# Two helices on a proline-rich edge: a study guide to one designed binder

## The two partners

The target is a secreted protein from Amycolatopsis, and the sequence shown may be only one domain of it. The binder is a 64-residue minibinder.

Target sequence: MLASLLLTLPAPLTTEKAAEAPCDGVTVAVALPGELVVRCATGATDARQALDRTGLAVHAGRGEGPYGDSGYVCRINETPSPADDDCTGHQDGAPYWKVWRVGLDPVAWRTSQTGDGPAGVPVCPGSLVGFSFGAEMPVGPADVMAPGWLPPTC

Starting binder sequence: FRDMPERDRRTLRIYFSIVRSPTSSPAARRKFREEAARILERNGLPGPLANSPEAVERILDAIA

Backbone model:
């Protein structure tokens, strides 16, 4: 009986139906291992604030460069684990939390990797922001939009 | 017809862009056909027009 539960993890109930209610804020999609978390972040003006308002545990990097005072995100919840990255320095080639946004036509994610970090990504109600660890987003932006989603005005 | 508020026209253009995109999942397409149908209905048009590719093309042309 027990082995089936490991392989048949219930369709991740942990994404708790944020998508069932309208979002009068920023839609934040975070691709955690085995789980896509979609939350509504009200009152945020940049992607870092939006992420902070998801209720996920966000840990900024310490030290110089992209993990320091730039608002760079080192860990969300337990990804990466402290054993894999203690968030005290940047290592070339190591996976990191990528920030995604959409253009005027919200049919595909676009990375915002040009050194801005999530704090440099402006948002407003209706904006979509994605976070993935060293990988592409697992679904398209339309799949994370709540019913009644309206395009942003910013 | 074309007295639709600009916000509704802009929203319809975007919803139909999602519906017509080859990268949209079947679930996303169904969701945004339904959303588009609601906008059509509050503007006095039949919601099921959102399900006809030919009607969608005419609507997009008319609200351009």
């Amino acid at each position: 009986m027990l082995a089936s539960l490991l392989l048949t993890l219930p369709a991740p109930l942990t994404t708790e139906k944020a998508a069932e209610a309208p979002c009068d804020g920023v839609t934040v999609a975070v691709a955690l291992p085995g789980e896509l978390v979609v939350r509504c972040a009200t009152g945020a003006t940049d992607a870092r604030q939006a992420l902070d308002r998801t209720g996920l545990a966000v840990h900024a990097g310490r030290g110089e460069g992209p993990y320091g005072d730039s608002g760079y995100v080192c860990r969300i919840n337990e990804t990466p684990s402290p054993a894999d990255d203690d968030c005290t320095g940047h290592q070339d080639g190591a996976p990191y939390w990528k920030v995604w946004r959409v253009g005027l036509d919200p049919v595909a994610w676009r990375t915002s990797q040009t050194g801005d970090g999530p704090a440099g990504v402006p948002v407003c109600p209706g904006s979509l922001v994605g976070f993935s660890f060293g990988a592409e987003m697992p679904v398209g932006p339309a799949d994370v939009m709540a019913p009644g989603w309206l395009p942003p005005t910013c | 017809f074309r007295d639709m508020p600009e916000r509704d026209r802009r929203t319809l253009r975007i919803y139909f862009s999602i519906v017509r995109s080859p990268t949209s999942s079947p679930a996303a397409r169904r969701k945004f056909r339904e959303e588009a149908a609601r906008i059509l209905e509050r503007n006095g048009l039949p919601g099921p027009l959102a399900n006809s590719p030919e009607a969608v093309e005419r609507i997009l042309d008319a609200i351009a």

No binding is measured here: both the structures of the complexes and the verdicts on binding come from computation.

## The site

The binder's first two helices, and the loop between them, sit against two target loops and a short stretch of target helix. One loop runs from Leu104 to Ala108, the other from Met145 to Pro152, and the helix contributes Ala142 and Asp143. Much of this surface is nonpolar, with prolines, Met145 and Trp149, but Asp105 and Asp143 add negative charge, and exposed backbone offers hydrogen bonds.

In the starting design, helix 1 of the binder supplies Arg10, Thr11, Ile14, Tyr15, Ser17 and Ile18. The loop supplies Ser21, Thr23 and Ser25, and helix 2 supplies Ala28, Lys31, Phe32 and Glu35. Each variant below changes the best design so far, which at first is the starting design.

## The aromatic on helix 2 and its neighbours on helix 1

Does Phe32Tyr render the binder less effective at binding the target? Yes, far less effective, by prediction. In the starting design, the binder's Phe32 sits on helix 2 against the target's Ala142, Met145 and Trp149. With tyrosine, the model no longer places the binder confidently, so no new contacts can be read. The ring remains and only a hydroxyl is added; perhaps this pose has no good place for it, but the contacts don't settle the matter. Phe32 stays.

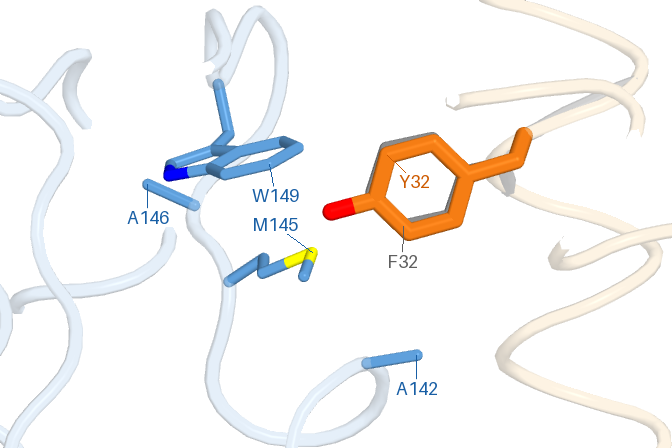
Phe32Tyr, with the old side chain in gray, the new one in orange and target residues Ala142, Met145, Ala146 and Trp149 in blue; the variant is laid onto the earlier design's pose. Dashes in these pictures mark polar contacts in a single prediction; a bond that most other predictions lack is treated as absent in the text.

Could Ser17Tyr and Glu35His together boost the avidity of the binder for the target? No, they likely reduce binding by a wide margin. Ser17, on helix 1, hydrogen-bonds to the target's Asp105. Glu35, on helix 2, lies against Pro147 and hydrogen-bonds to the backbone of Gly148. The variant has no reliable modelled position. A bulky ring in place of a small serine may crowd the site, but the two mutations can't be separated here. Neither is kept.

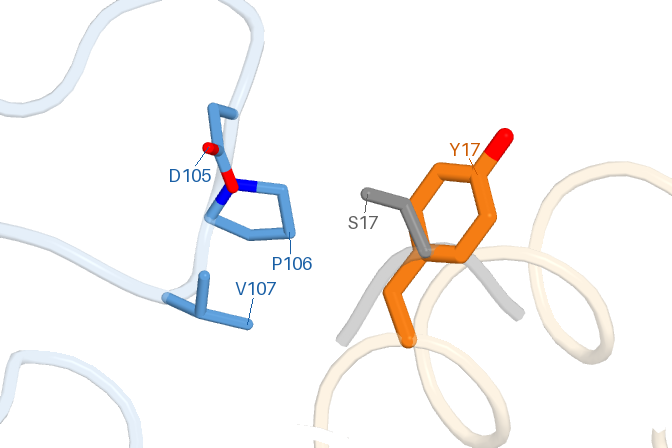
Ser17Tyr on helix 1, drawn with target residues Asp105, Pro106 and Val107.

Claim: the Ile18Val variant and the best design so far bind the target about equally. True or false? False; the variant is predicted to bind far worse. Ile18 faces the target's Pro106 and Met145 from helix 1. Valine is also nonpolar but smaller, so a likely reason is that it fills less of this contact. The predicted complex loses its confident placement, so what Val18 touches is unknown. Isoleucine remains.

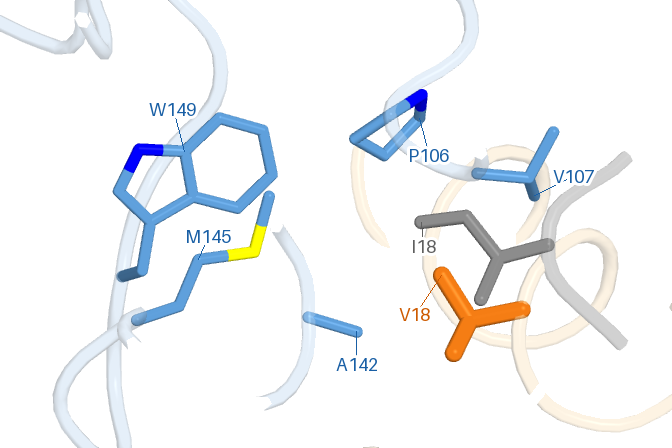
Ile18Val on helix 1, drawn with target residues Pro106, Val107, Ala142, Met145 and Trp149.

In terms of binding, is the Phe32Val variant an improvement or a regression over the best design so far? A regression, and a large one by prediction. Phe32 still covers Ala142, Met145 and Trp149 in the best design. Valine keeps the nonpolar character but gives up the aromatic ring and much of the size, which plausibly leaves that patch poorly covered. Again the model finds no dependable placement, and Phe32 is retained.

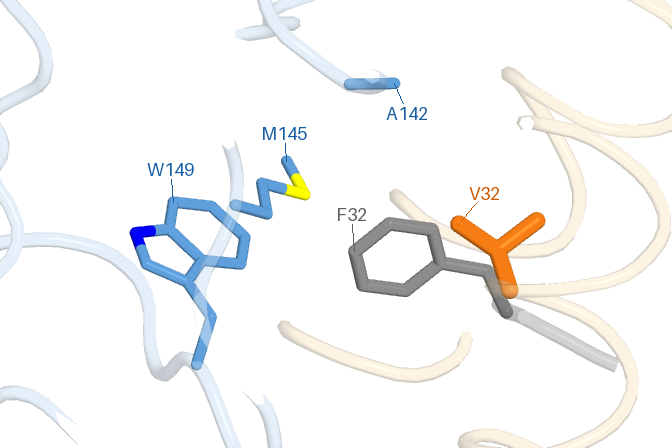
Phe32Val on helix 2, drawn with target residues Ala142, Met145 and Trp149.

## From the start of helix 1 to the start of helix 2

Could you give me your best estimate of whether Arg10Phe, Thr23Val, Phe32Gln and Glu35His, made together, strengthen, weaken or preserve binding to the target? They weaken it greatly, by this computed estimate. Arg10 and Thr23 hydrogen-bond to the backbones of Pro152 and Val107, and neither phenylalanine nor valine has a side chain that can do so. Phe32Gln swaps a nonpolar ring for a polar chain, while Glu35His removes a negative charge. Any of these could contribute to the loss of a confident pose, and nothing singles one out. All four are dropped.

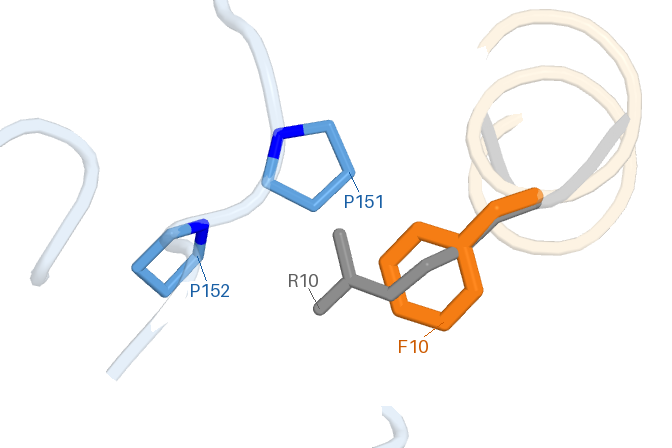
Arg10Phe on helix 1, drawn with target residues Pro151 and Pro152, the variant laid onto the earlier design's pose.

Classify the effect of Arg2Ile, Thr11Leu, Pro26Glu and Ala27Gly, taken together, on binding to the target as increased, decreased, or unchanged. Increased, according to the prediction. Only position 11 touches the target: Thr11 meets Pro151, whereas Leu11 meets Gly148 and Leu150. Around it, Arg7 gains a hydrogen bond to the backbone of Gly148, and Arg10 and Ile14 reach Leu150. In exchange, Arg10 and Tyr15 lose backbone hydrogen bonds to Pro152 and Trp149, and Ile14 leaves Pro151. Leucine's larger nonpolar side chain suits Leu150, a plausible part of the gain, but the four mutations are never tested apart. All four carry forward.

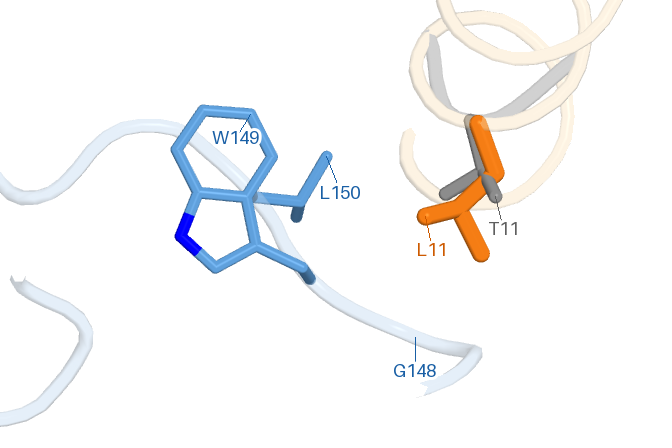
Thr11Leu on helix 1, drawn with target residues Gly148, Trp149 and Leu150, the old binder laid onto the new pose.

Do Leu11Ile and Glu35Leu together render the binder less effective at binding the target? Yes, far less effective, by prediction. Leu11 touches Gly148 and Leu150, and Glu35 lies against Pro147. Isoleucine is as nonpolar as leucine but branched differently, while leucine at 35 discards a charge. Either change might matter, yet with no trustworthy pose the contacts cannot say which. Leu11 and Glu35 stay.

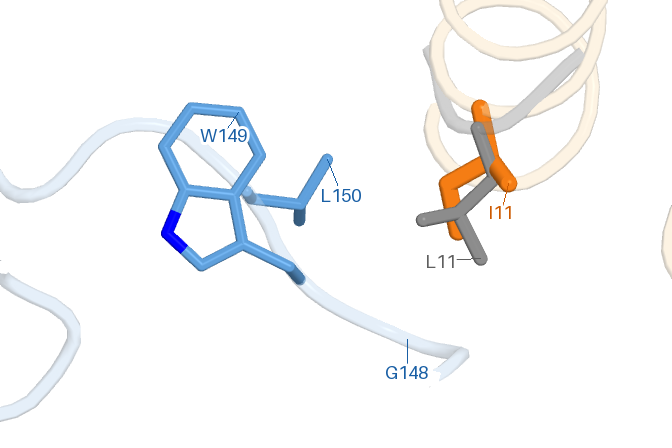
Leu11Ile on helix 1, drawn with target residues Gly148, Trp149 and Leu150, the variant laid onto the earlier design's pose.

Could Glu6Asp and Arg7His together boost the avidity of the binder for the target? Yes, they likely boost binding. The contacts make this a surprise. Position 6, near the start of helix 1, has no steady contact before or after. Arg7 loses its hydrogen bond to the backbone of Gly148, and His7 only grazes Leu150. The one gain is on helix 2, where Lys31 now rests against Pro147. That hardly accounts for the result, so the cause stays open. Both mutations join the best design.

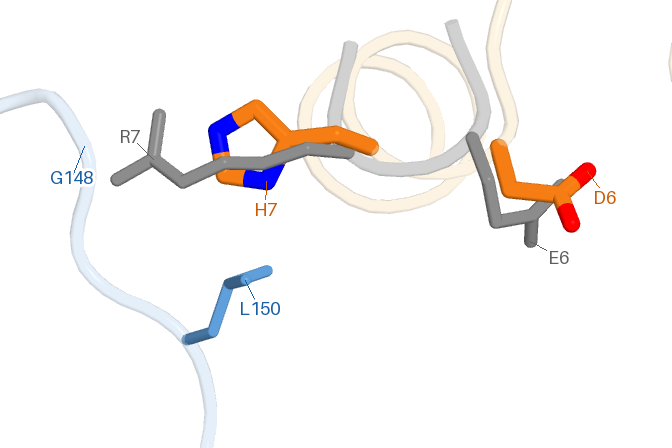
Arg7His and Glu6Asp on helix 1, drawn with target residues Gly148 and Leu150.

## The outer positions of both helices

Claim: the variant with Lys31Ile and Glu35Gln and the best design so far bind the target about equally. True or false? False; the variant is predicted to bind far worse. Lys31 hydrogen-bonds to the backbone of Met145 and lies along Pro147, which Glu35 also touches. An isoleucine side chain cannot form that hydrogen bond, a reasonable suspect for the loss. Glutamine is close to glutamate in size but uncharged, and its share is unknown. The pose is no longer confident, and both originals are kept.

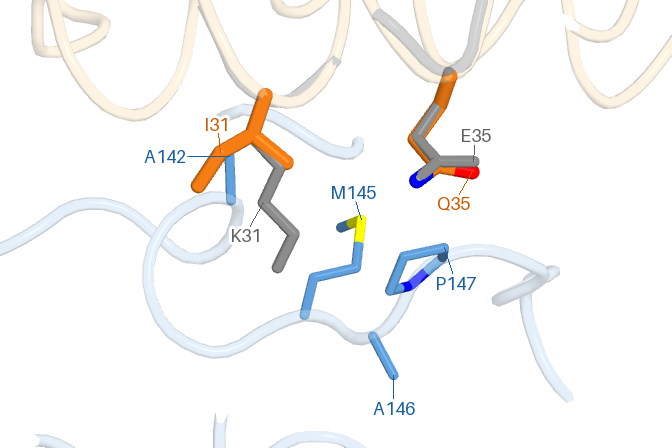
Lys31Ile and Glu35Gln on helix 2, drawn with target residues Ala142, Met145, Ala146 and Pro147, the variant laid onto the earlier design's pose.

In terms of binding, is the variant with Arg10Gln and Glu35His an improvement or a regression over the best design so far? A regression, again predicted to be large. Arg10 lies against Leu150, which the shorter Gln10 scarcely reaches. His35 still meets Pro147, as Glu35 does, so keeping that contact isn't enough to save the variant. The whole pose shifts, and Ile18 loses Val107. The weaker reach of Gln10 may contribute, but the pair is tested only together. Neither mutation is adopted.

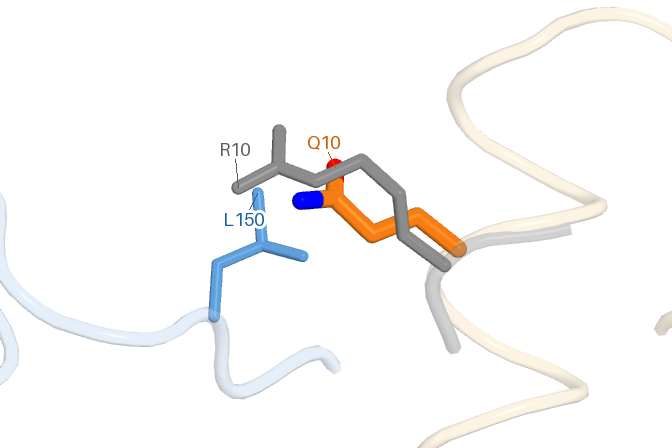
Arg10Gln on helix 1, drawn with target residue Leu150.

## Positions 17 and 32

Could you give me your best estimate of whether Ser17Phe strengthens, weakens or preserves binding to the target? It weakens it, by this computed estimate, plainly but without the collapse of a lost pose. Ser17 makes only light contact with Pro106 and Val107, while Phe17 presses firmly on both. Ile14 also gains Pro151, Ile18 gains Pro106, and Tyr15 gains a hydrogen bond to the backbone of Trp149. Against that, Arg10 loses Leu150, Ile14 loses Pro106 and Lys31 loses Pro147. The bulky ring probably wins its own contact at the expense of others. Serine stays.

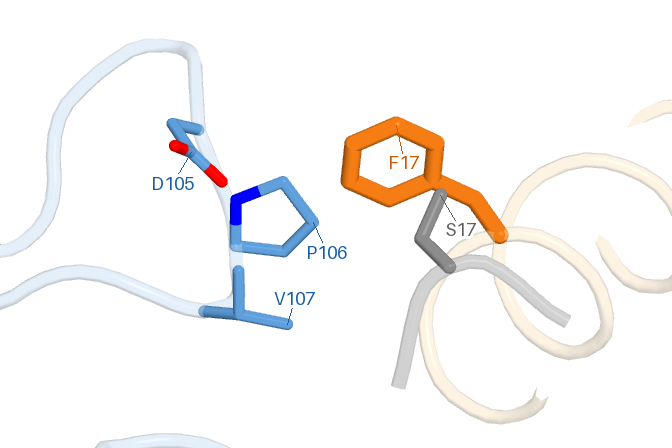
Ser17Phe on helix 1, drawn with target residues Asp105, Pro106 and Val107.

Classify the effect of Phe32Asp on binding to the target as increased, decreased, or unchanged. Decreased, and by a large predicted margin. In the best design, Phe32 covers Ala142 and Met145. Aspartate is small and negatively charged, a poor match for those nonpolar side chains, which likely explains why the modelled complex loses its confident placement. Phe32 remains.

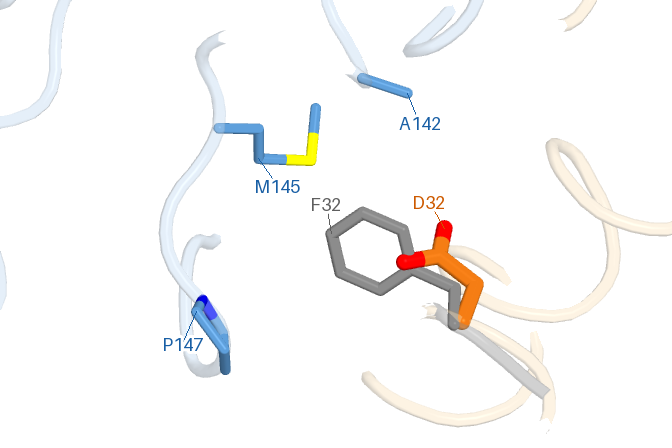
Phe32Asp on helix 2, drawn with target residues Ala142, Met145 and Pro147, the variant laid onto the earlier design's pose.

Does Phe32Tyr, now made in the current best design, render the binder less effective at binding the target? No, more effective, by prediction. Tyr32 keeps Ala142 and Met145 and adds Pro147. Ile14 gains Pro151, Ser17 gains Asp105 and Ile18 gains Pro106, while Ile14 gives up Leu150, Ile18 gives up Val107 and Ala28 gives up Ala142. The same mutation fails in the starting design, so its value seems to depend on the surrounding sequence and pose; which earlier change makes the difference is unknown. Tyr32 carries forward.

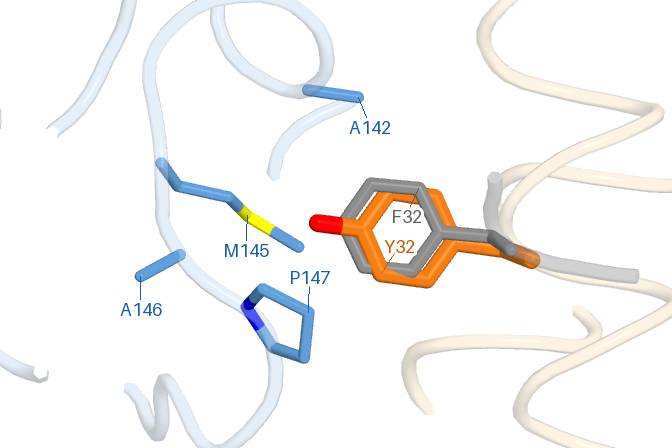
Phe32Tyr on helix 2, drawn with target residues Ala142, Met145, Ala146 and Pro147.

## Across the loop and both helices

Could Ser17Phe, Ser25Asn, Lys31Arg and Glu35Leu together boost the avidity of the binder for the target? No, they likely reduce binding severely. Ser17 touches Asp105, Ser25 in the loop hydrogen-bonds to Asp143, and Lys31 and Glu35 both lie against Pro147. Phe17 is again a large ring in place of a small polar residue, and it already weakens predicted binding alone, so it may contribute. The other three cannot be judged separately, and no confident pose survives to help. All four are rejected.

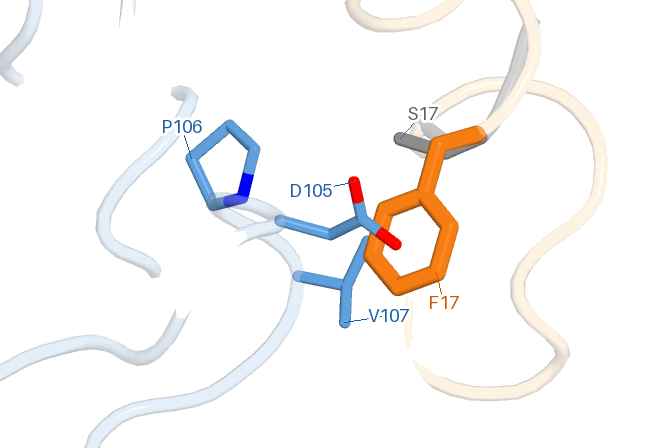
Ser17Phe on helix 1, drawn with target residues Asp105, Pro106 and Val107, the variant laid onto the earlier design's pose.

Claim: the variant with Arg29Lys and Arg38Glu and the best design so far bind the target about equally. True or false? True, about equally, as far as the prediction can tell. Both positions are on helix 2, and neither has a steady contact with the target before or after. Arg29Lys preserves positive charge and Arg38Glu reverses it, yet away from the interface this probably matters little. The best design stays unchanged.

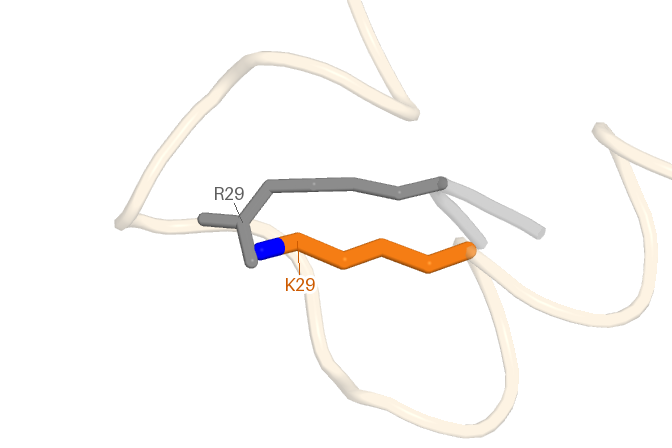
Arg29Lys on helix 2, where no target residue is close enough to be drawn.

In terms of binding, is the variant with Arg10Trp, Tyr15Val, Lys31Asp and Glu35Tyr an improvement or a regression over the best design so far? A regression, with a large predicted loss. Arg10 lies against Leu150, Tyr15 hydrogen-bonds to the backbone of Gly148, and Lys31 and Glu35 meet Pro147. Valine's side chain cannot replace tyrosine's hydrogen bond, and Lys31Asp reverses a charge. Both are plausible causes, but the four changes arrive together and the pose is lost. None is kept.

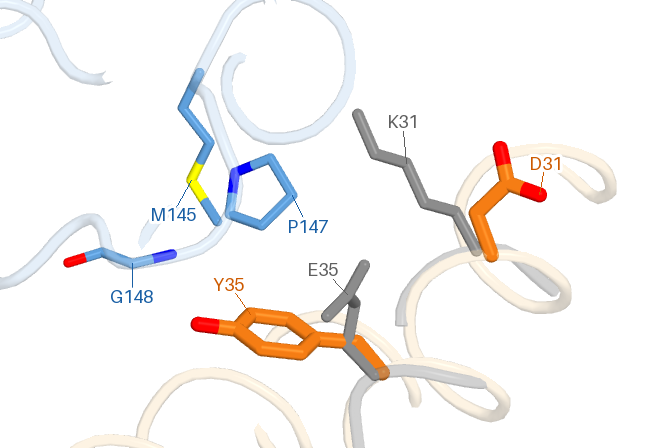
Glu35Tyr and Lys31Asp on helix 2, drawn with target residues Met145, Pro147 and Gly148, the variant laid onto the earlier design's pose.

## The design that stands at the end

The overall best is the starting design plus Arg2Ile, Glu6Asp, Arg7His, Thr11Leu, Pro26Glu, Ala27Gly and Phe32Tyr. It is predicted to bind far better than the start, with a confident modelled interface.

Final binder sequence: FIDMPDHDRRLLRIYFSIVRSPTSSEGARRKYREEAARILERNGLPGPLANSPEAVERILDAIA

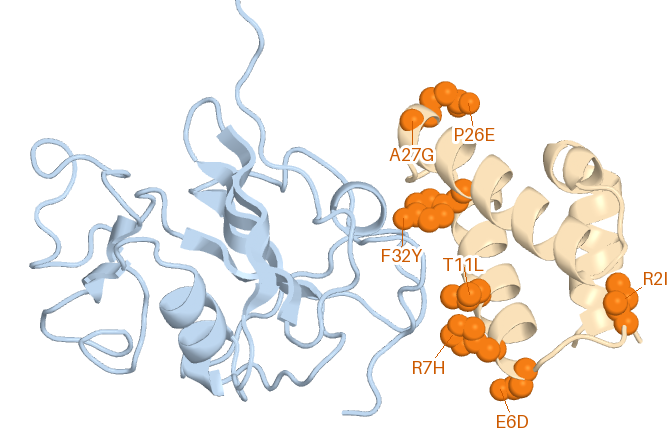
The whole final complex, with the target in pale blue, the binder in pale orange and the side chains that differ from the start as orange spheres.

## What this target wants from a binder

The predictions favor a nonpolar core with polar contacts around it. On helix 1, position 18 wants isoleucine: the smaller valine fails on its own. Ile14, never changed, supports the same face against Pro106, Trp149 and Pro151. Leucine at 11 suits Gly148 and Leu150, though it arrives and is challenged only alongside other mutations.

Position 32 on helix 2 wants an aromatic ring over Ala142 and Met145. Valine and aspartate each fail alone. Tyrosine is favored in the later design but not in the first, so a rejected mutation can deserve a second look once its surroundings change.

Position 17, near Asp105, favors small, polar serine; phenylalanine weakens predicted binding even while adding contacts of its own. Thr23 and Ser25 supply hydrogen bonds to the backbone of Val107 and to Asp143, and Tyr15 supplies one to the backbone of Gly148. Keeping them is prudent, although their replacements are tested only in groups.

Arg10, Lys31 and Glu35 line the edge near Leu150 and Pro147. Every variant that replaces any of them does worse, but always with several mutations at once, so the case for each is suggestive rather than settled. What to avoid, then, is shrinking the nonpolar core, putting charge at position 32, crowding position 17, or altering several contact residues together. Positions 29 and 38, away from the target, appear freer to change.